The target was 5-hydroxyisourate hydrolase, with the sequence: MTHLTTHVLDSVCGEPAAGIAVTLAAAATPLAHGATDSDGRLALGPDRLEPGEYSLTFRTGDYFAARGTASFHPSVTVTFTVDDSGRHLHVPLLLSPFAYSTYRGS

The starting binder was a nanobody, numbered sequentially along its chain: EVQLVESGGGVVQPGGSLRLSCAASGFTGSVIVMYWYRQAAGIERELIAYILINGYKEYVDSVKGRFTISRDNSENTMYLQMNSLRAEDTGLYYCARLTVTYDDDGYDEKVYKHWGQGTLVTVSS

Predicted starting complex, target first:
Amino acid sequence: MTHLTTHVLDSVCGEPAAGIAVTLAAAATPLAHGATDSDGRLALGPDRLEPGEYSLTFRTGDYFAARGTASFHPSVTVTFTVDDSGRHLHVPLLLSPFAYSTYRGS
Amino acid sequence: EVQLVESGGGVVQPGGSLRLSCAASGFTGSVIVMYWYRQAAGIERELIAYILINGYKEYVDSVKGRFTISRDNSENTMYLQMNSLRAEDTGLYYCARLTVTYDDDGYDEKVYKHWGQGTLVTVSS
């Protein structure tokens, strides 16, 4: 059971953003790499992360470039804290060509 | 039951204005995007505007500067203010909503897109 998951959606149509390269890092040290699957999802890194600050960097510019869409951000980096609870973390990303947001459902 | 109900459509002369509303009820989960689409006779539905939950808005070129998407603070009602209407704006206008839900543990995110029934806008002299 992977500690960290993400889901990337393209806001224009509400469809999954597949094939986005994602890097998990602690400070400047990369820990894991992967790409979103056909459903826009990725489970990344070990089953347990030590407490601390981490980042996910999404290569979103490459995604839009491959689709012929002009975009502003070459990449998106989301920072977050892992506490000592061991609770699963889901870090979603909603993409538009010139904006992005993260969200959390009920 | 989950419902999206559009209202405010009607007949208007070129250059006129209309304000469409989309009322949502029965939804669970969190809304992340709200959309307006339109469909002219014999054509597939086209996206014309959307608003993200954070307030970011985007429009297709043909309506920029004339149409404004907005929502109330409760996120139960979305609006489309349509100004400087033209004959080519005639069509059936649909709202749509993208929502997410999570299982009890927060592991499985499910994404849903819901559609309204449509409200007719006719622009004619």

None of the binders described here was made or assayed, and all structures and effects on binding are computed predictions.

The first trial changed two residues in the binder's CDR3, Gly106 to Asp and Glu109 to Val. Gly106 had only grazed the target, whereas Glu109 had hydrogen-bonded to target His7 and Tyr103, packed against both and His90, and bonded through its backbone to target Arg41. The variant was predicted to bind far worse and was not kept. It could not be placed reliably on the target, but valine's inability to form side-chain hydrogen bonds offered one possible explanation.

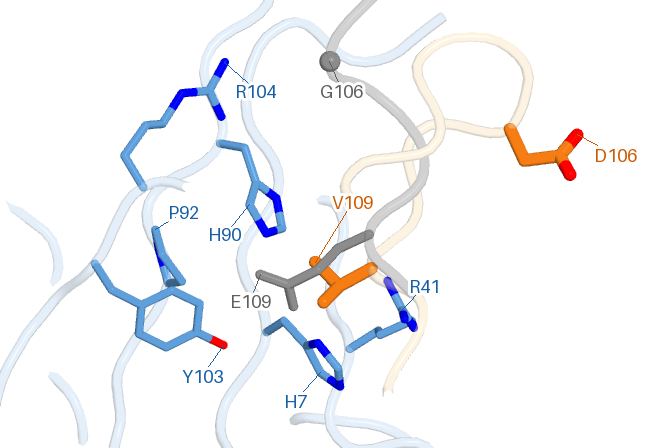
Glu109 to Val and Gly106 to Asp are laid onto the starting pose, with old side chains in gray, new ones in orange, and target residues including His7, Arg41, His90 and Tyr103 in blue. Only one of the repeated predictions is pictured each time, with dashes for its possible hydrogen bonds; the discussion ignores those that don't recur across predictions.

In the second trial, Ser30 in CDR1, which had hydrogen-bonded to the backbone of target Ser106, became Leu. This substitution was computed to be highly favorable, and the variant became the parent sequence for further changes. Leu30 packed against target Tyr103, and binder Asn54 gained contacts with target Tyr100 and Ser101, although binder Tyr102 left target His90. Covering an aromatic ring with a nonpolar side chain was probably worth more than the serine's hydrogen bond.

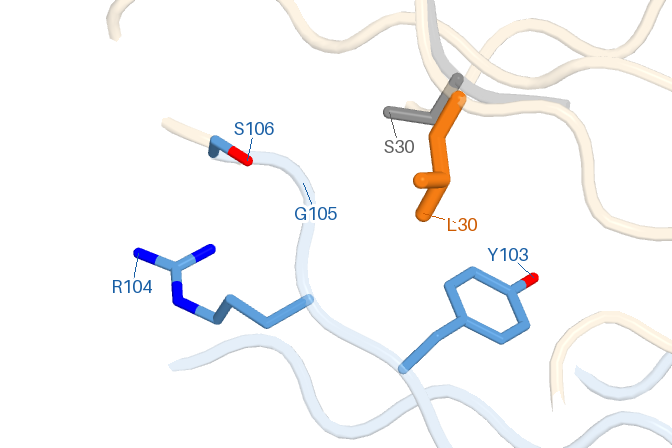
Ser30 to Leu is shown with target Tyr103, Arg104, Gly105 and Ser106.

The third trial combined Leu52 to Ile in CDR2 with Asp105 to Ser in CDR3. Leu52 had rested on target Leu94, and Asp105 had brushed target His88. The variant was predicted to bind more tightly, and both substitutions were carried forward. Ile52 still met target Leu94 and Ser105 made no lasting contact, so the contacts did not explain the gain.

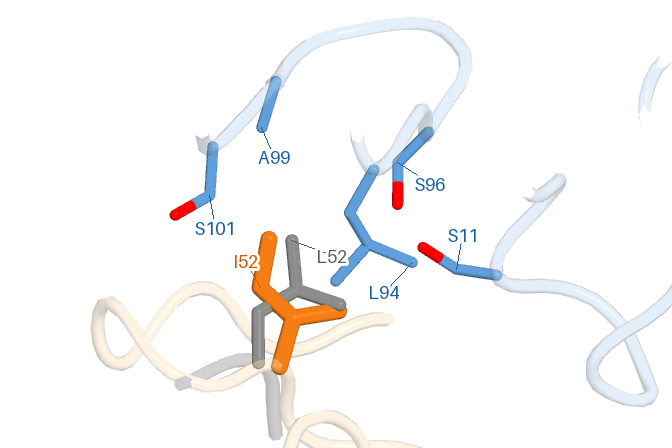
Leu52 to Ile is shown with target Ser11, Leu94, Ser96, Ala99 and Ser101.

Next, binder Leu30, which lay against target Tyr103, was changed to Phe, and CDR3 Tyr107, which lay against target Met1, Thr5 and His88, to Asn. The pair was computed to be unfavorable, and the parent sequence stood. Phe30 packed against target Gly105 instead of Tyr103, while Asn107 kept only target His88, adding a hydrogen bond to it. Either loss of packing could have been responsible.

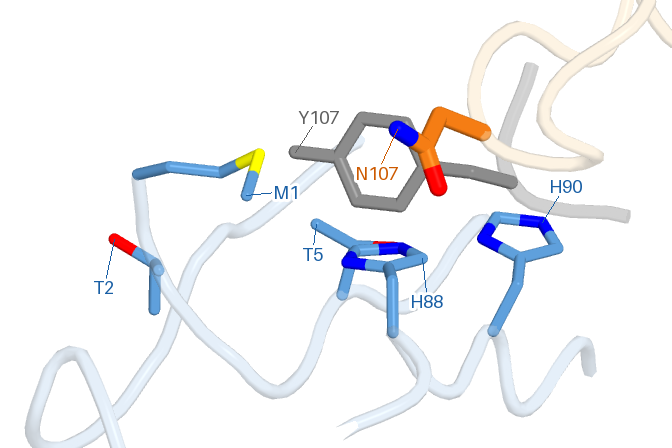
Tyr107 to Asn is shown with target Met1, Thr5, His88 and His90.

The fifth trial paired Leu30 to Val with Val111 to Leu in CDR3. The old side chains had touched target Tyr103 and Leu9, respectively. Predicted to bind much more weakly, the variant was set aside. No dependable pose emerged, so it remained unclear whether shortening one side chain or lengthening the other mattered more.

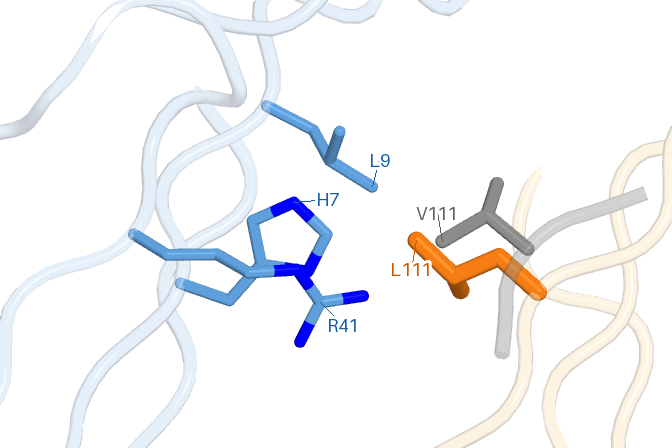
Val111 to Leu is shown with target His7, Leu9 and Arg41.

The sixth trial changed only Tyr35 to Phe in CDR1. The tyrosine had hydrogen-bonded to the backbone of target Ser11 and Gly14 and packed against Ser11. Removing its hydroxyl was computed to be strongly unfavorable, and Tyr35 was retained. Phe35 touched target Cys13 but made neither hydrogen bond, suggesting that this stretch of backbone needed a polar partner.

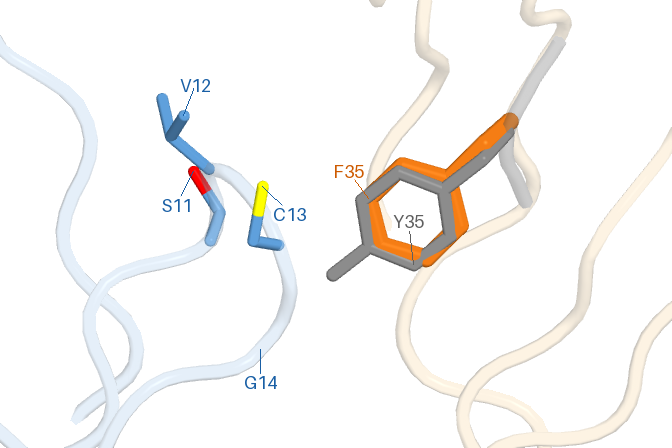
Tyr35 to Phe is shown with target Ser11, Val12, Cys13 and Gly14.

In the seventh trial, Ile32 to Leu in CDR1 accompanied Tyr102 to Phe in CDR3. Ile32 had contacted target Leu94 and Tyr103, and Tyr102 had contacted target Gly105. The variant was predicted to bind better and became the parent sequence. Leu32 kept only target Tyr103, Phe102 spread across target Tyr103, Arg104 and Gly105, and binder Glu109 gained a hydrogen bond to target His90. A closer fit around target Tyr103 may have been the cause, though neither substitution was tried alone.

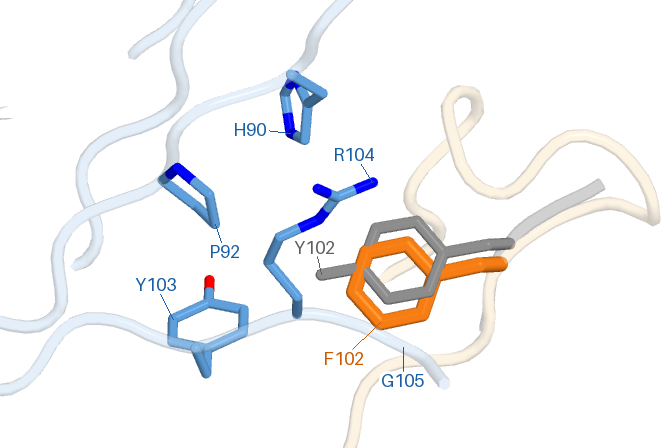
Tyr102 to Phe is shown with target His90, Tyr103, Arg104 and Gly105.

The eighth trial changed Asn54 to Tyr in CDR2 and Glu109 to Trp. Asn54 had hydrogen-bonded to the backbone of target Tyr100, and the Glu109 side chain to target His7, His90 and Tyr103. This combination was predicted to bind far worse and was discarded. The pose shifted, with Tyr54 meeting target Ala99 and Ser101, and Trp109 lying against target His7, Val8, Leu9, Pro16 and Leu94. Binder Leu30 and Leu32 lost target Tyr103, and binder Val33 lost target Leu94, so the bulkier residues apparently found contacts at the expense of CDR1 packing.

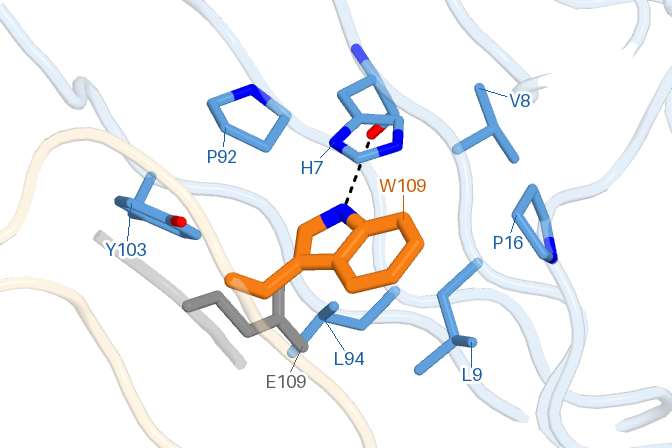
Glu109 to Trp is shown with target His7, Leu9, Leu94 and Tyr103, with the parent binder laid onto the variant's pose.

The ninth trial replaced binder Leu32, which packed against target Tyr103, with Gln. The computed effect was highly unfavorable, and the leucine stayed. Gln32 still reached target Tyr103, but binder Leu30 no longer did. A polar amide probably disturbed the nonpolar cluster around that ring.

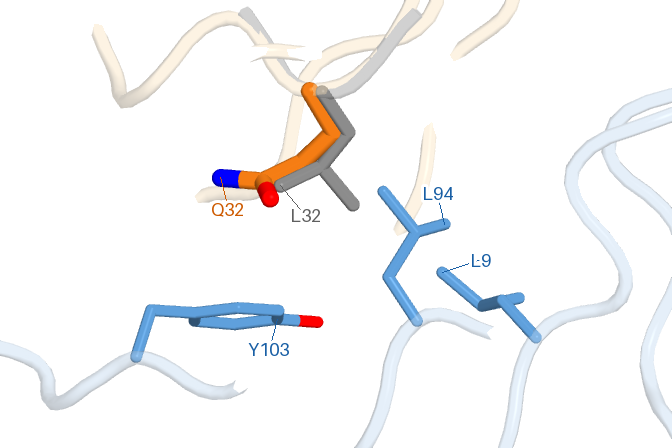
Leu32 to Gln is shown with target Leu9, Leu94 and Tyr103.

Val33 to Tyr in CDR1 and Tyr107 to Met were then tried together. Val33 had sat against target Ser11 and Leu94, and Tyr107 against target His88. The variant was predicted to bind far more weakly than the parent sequence and was dropped. Its placement on the target was uncertain. Tyrosine may have been too large for the valine's space, but the loss of the ring at position 107 could also have contributed.

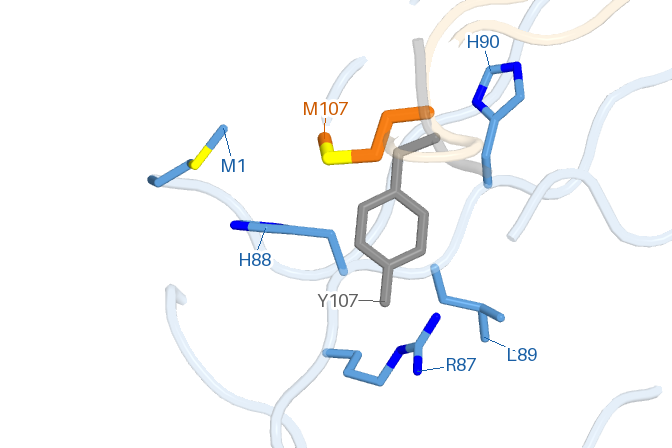
Tyr107 to Met is shown with target Met1, Arg87, His88 and His90.

The eleventh trial changed binder Asn54 to His and Glu109 to Tyr, again replacing the partners of the target's Tyr100 backbone and of its His7, His90 and Tyr103. These substitutions were computed to be very unfavorable and were not adopted. In a shifted pose, His54 only skimmed target Ala99, while Tyr109 packed against target His7, Leu9, Pro92 and Leu94. CDR1 lost the same packing as in the eighth trial, consistent with an aromatic residue at position 109 displacing the binder, although position 54 had changed both times.

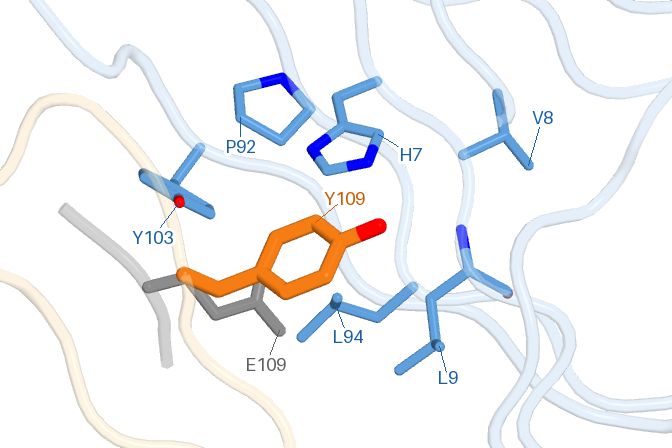
Glu109 to Tyr is shown with target His7, Leu9, Pro92 and Leu94, with the parent binder laid onto the variant's pose.

In the twelfth trial, binder Tyr35, the hydrogen-bonding partner of the target backbone at Ser11 and Gly14, became Leu. The variant was predicted to bind much worse, leaving the parent sequence in place. Leu35 made only glancing contact with target Ser11 and Val12. Together with the Phe variant, this implied that neither an aromatic nor an aliphatic side chain could stand in for the tyrosine with its hydroxyl.

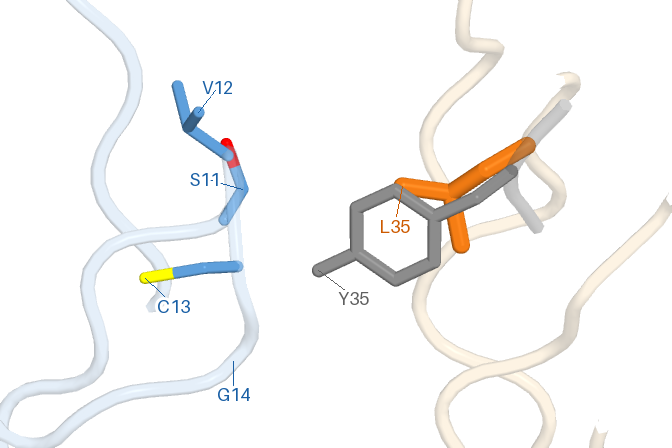
Tyr35 to Leu is shown with target Ser11, Val12, Cys13 and Gly14.

The thirteenth trial changed Met34 to Ser in CDR1 and Ser105 to Asp in CDR3, two positions without persistent target contact. Predicted binding was essentially unchanged, and neither substitution was kept. The new residues also made no stable contact. Because restoring Asp105 had little apparent cost, Ile52 seemed the likelier source of the gain in the third trial, though the accompanying change at position 34 left this uncertain.

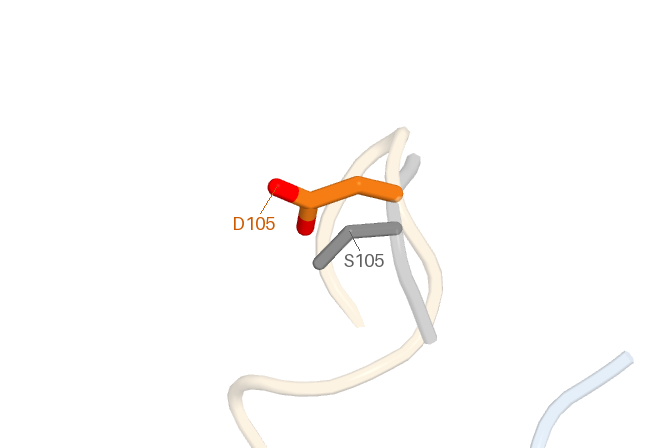
Ser105 to Asp is shown, with no target residue near enough to be drawn.

The fourteenth trial changed only binder Glu109 to Leu. The glutamate had packed against and hydrogen-bonded to target His7, His90 and Tyr103, with its backbone bonded to target Arg41. The substitution was computed to be strongly unfavorable and was rejected. No trustworthy pose was obtained, but the effect could here be assigned to position 109. As every replacement tried there had lacked a carboxylate, the pattern suggested that the target's histidines and tyrosine favored this hydrogen-bond acceptor.

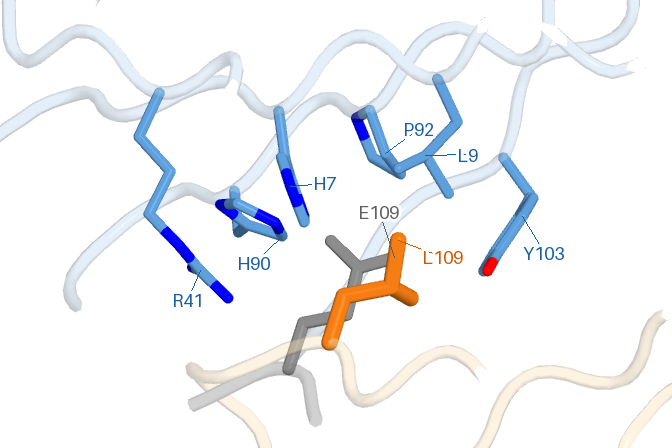
Glu109 to Leu is shown with target His7, Arg41, His90 and Tyr103.

Binder Val33 to Ala and Val111 to Ile made up the fifteenth trial. The first valine had touched target Ser11 and Leu94, and the second target Leu9. The variant was predicted to bind much more weakly and was not carried forward. Ala33 lost steady contact, while Ile111 reached target His7 as well as Leu9. Binder Glu109 gained a salt bridge to target Arg41 but stopped packing against Tyr103, and binder Asn54 gained a hydrogen bond to target Ser101. Binder Tyr35 lost its packing against target Ser11 and its bond to Gly14. Either change in size may thus have unsettled the polar anchors.

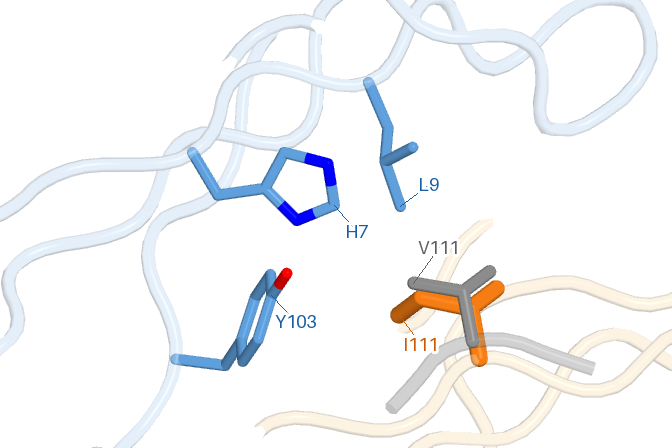
Val111 to Ile is shown with target His7, Leu9 and Tyr103.

The sixteenth trial changed Lys57 to Ile in CDR2 and Asp104 to Glu in CDR3, where neither old residue had consistently touched the target. The variant was predicted to bind about as well as the parent sequence, which was retained. Neither new side chain engaged the target, which probably explained the tolerance.

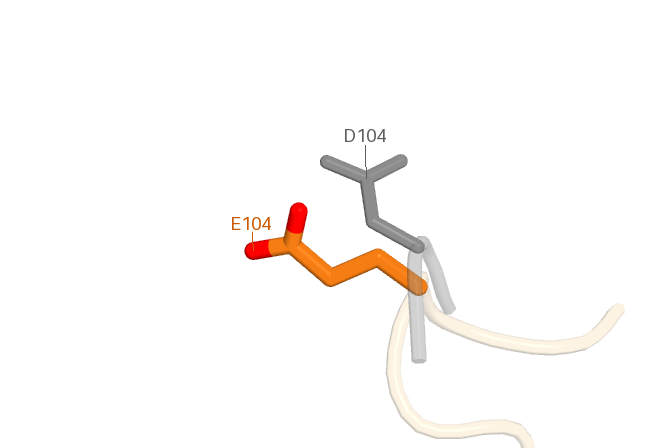
Asp104 to Glu is shown, with no target residue near enough to be drawn.

The highest-ranked design was that of the seventh trial, which carried Ser30 to Leu, Ile32 to Leu, Leu52 to Ile, Tyr102 to Phe and Asp105 to Ser. It was predicted to bind far better than the starting nanobody, and its interface was modelled with confidence. Its sequence was: EVQLVESGGGVVQPGGSLRLSCAASGFTGLVLVMYWYRQAAGIERELIAYIIINGYKEYVDSVKGRFTISRDNSENTMYLQMNSLRAEDTGLYYCARLTVTFDDSGYDEKVYKHWGQGTLVTVSS

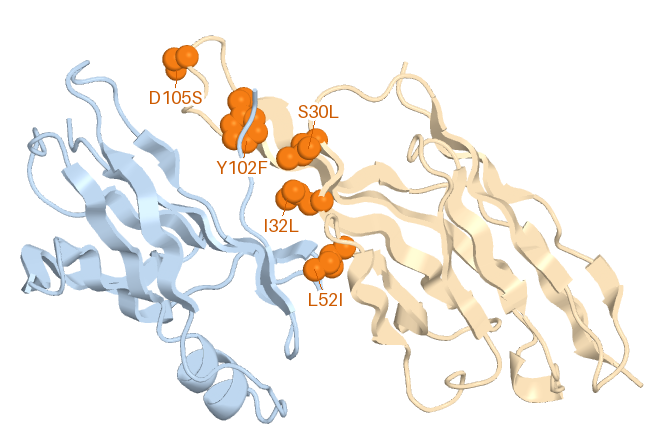
The whole final complex is shown with the target in pale blue, the binder in pale orange, and side chains that differ from the start as orange spheres.

Overall, the predictions favored a binder with two polar anchors: a glutamate at position 109 for target His7, His90 and Tyr103, and a tyrosine at position 35 for the target backbone at Ser11 and Gly14. Around these they favored closely fitted nonpolar side chains. Binder Leu30, Leu32, Val100 and Phe102 gathered on target Tyr103, with Leu30 giving the clearest single gain. Binder Val33 and Ile52 covered target Leu94, and binder Val111 covered target Leu9.

The predictions argued against replacing either anchor with a nonpolar residue or putting a polar amide at position 32. Resizing the side chains at positions 30, 33 and 111, replacing Tyr107, and introducing aromatic rings at positions 54 and 109 were also disfavored, although that evidence came only from paired substitutions. Binder positions 34, 57, 104 and 105, which made no lasting contact with the target, tolerated the changes tried.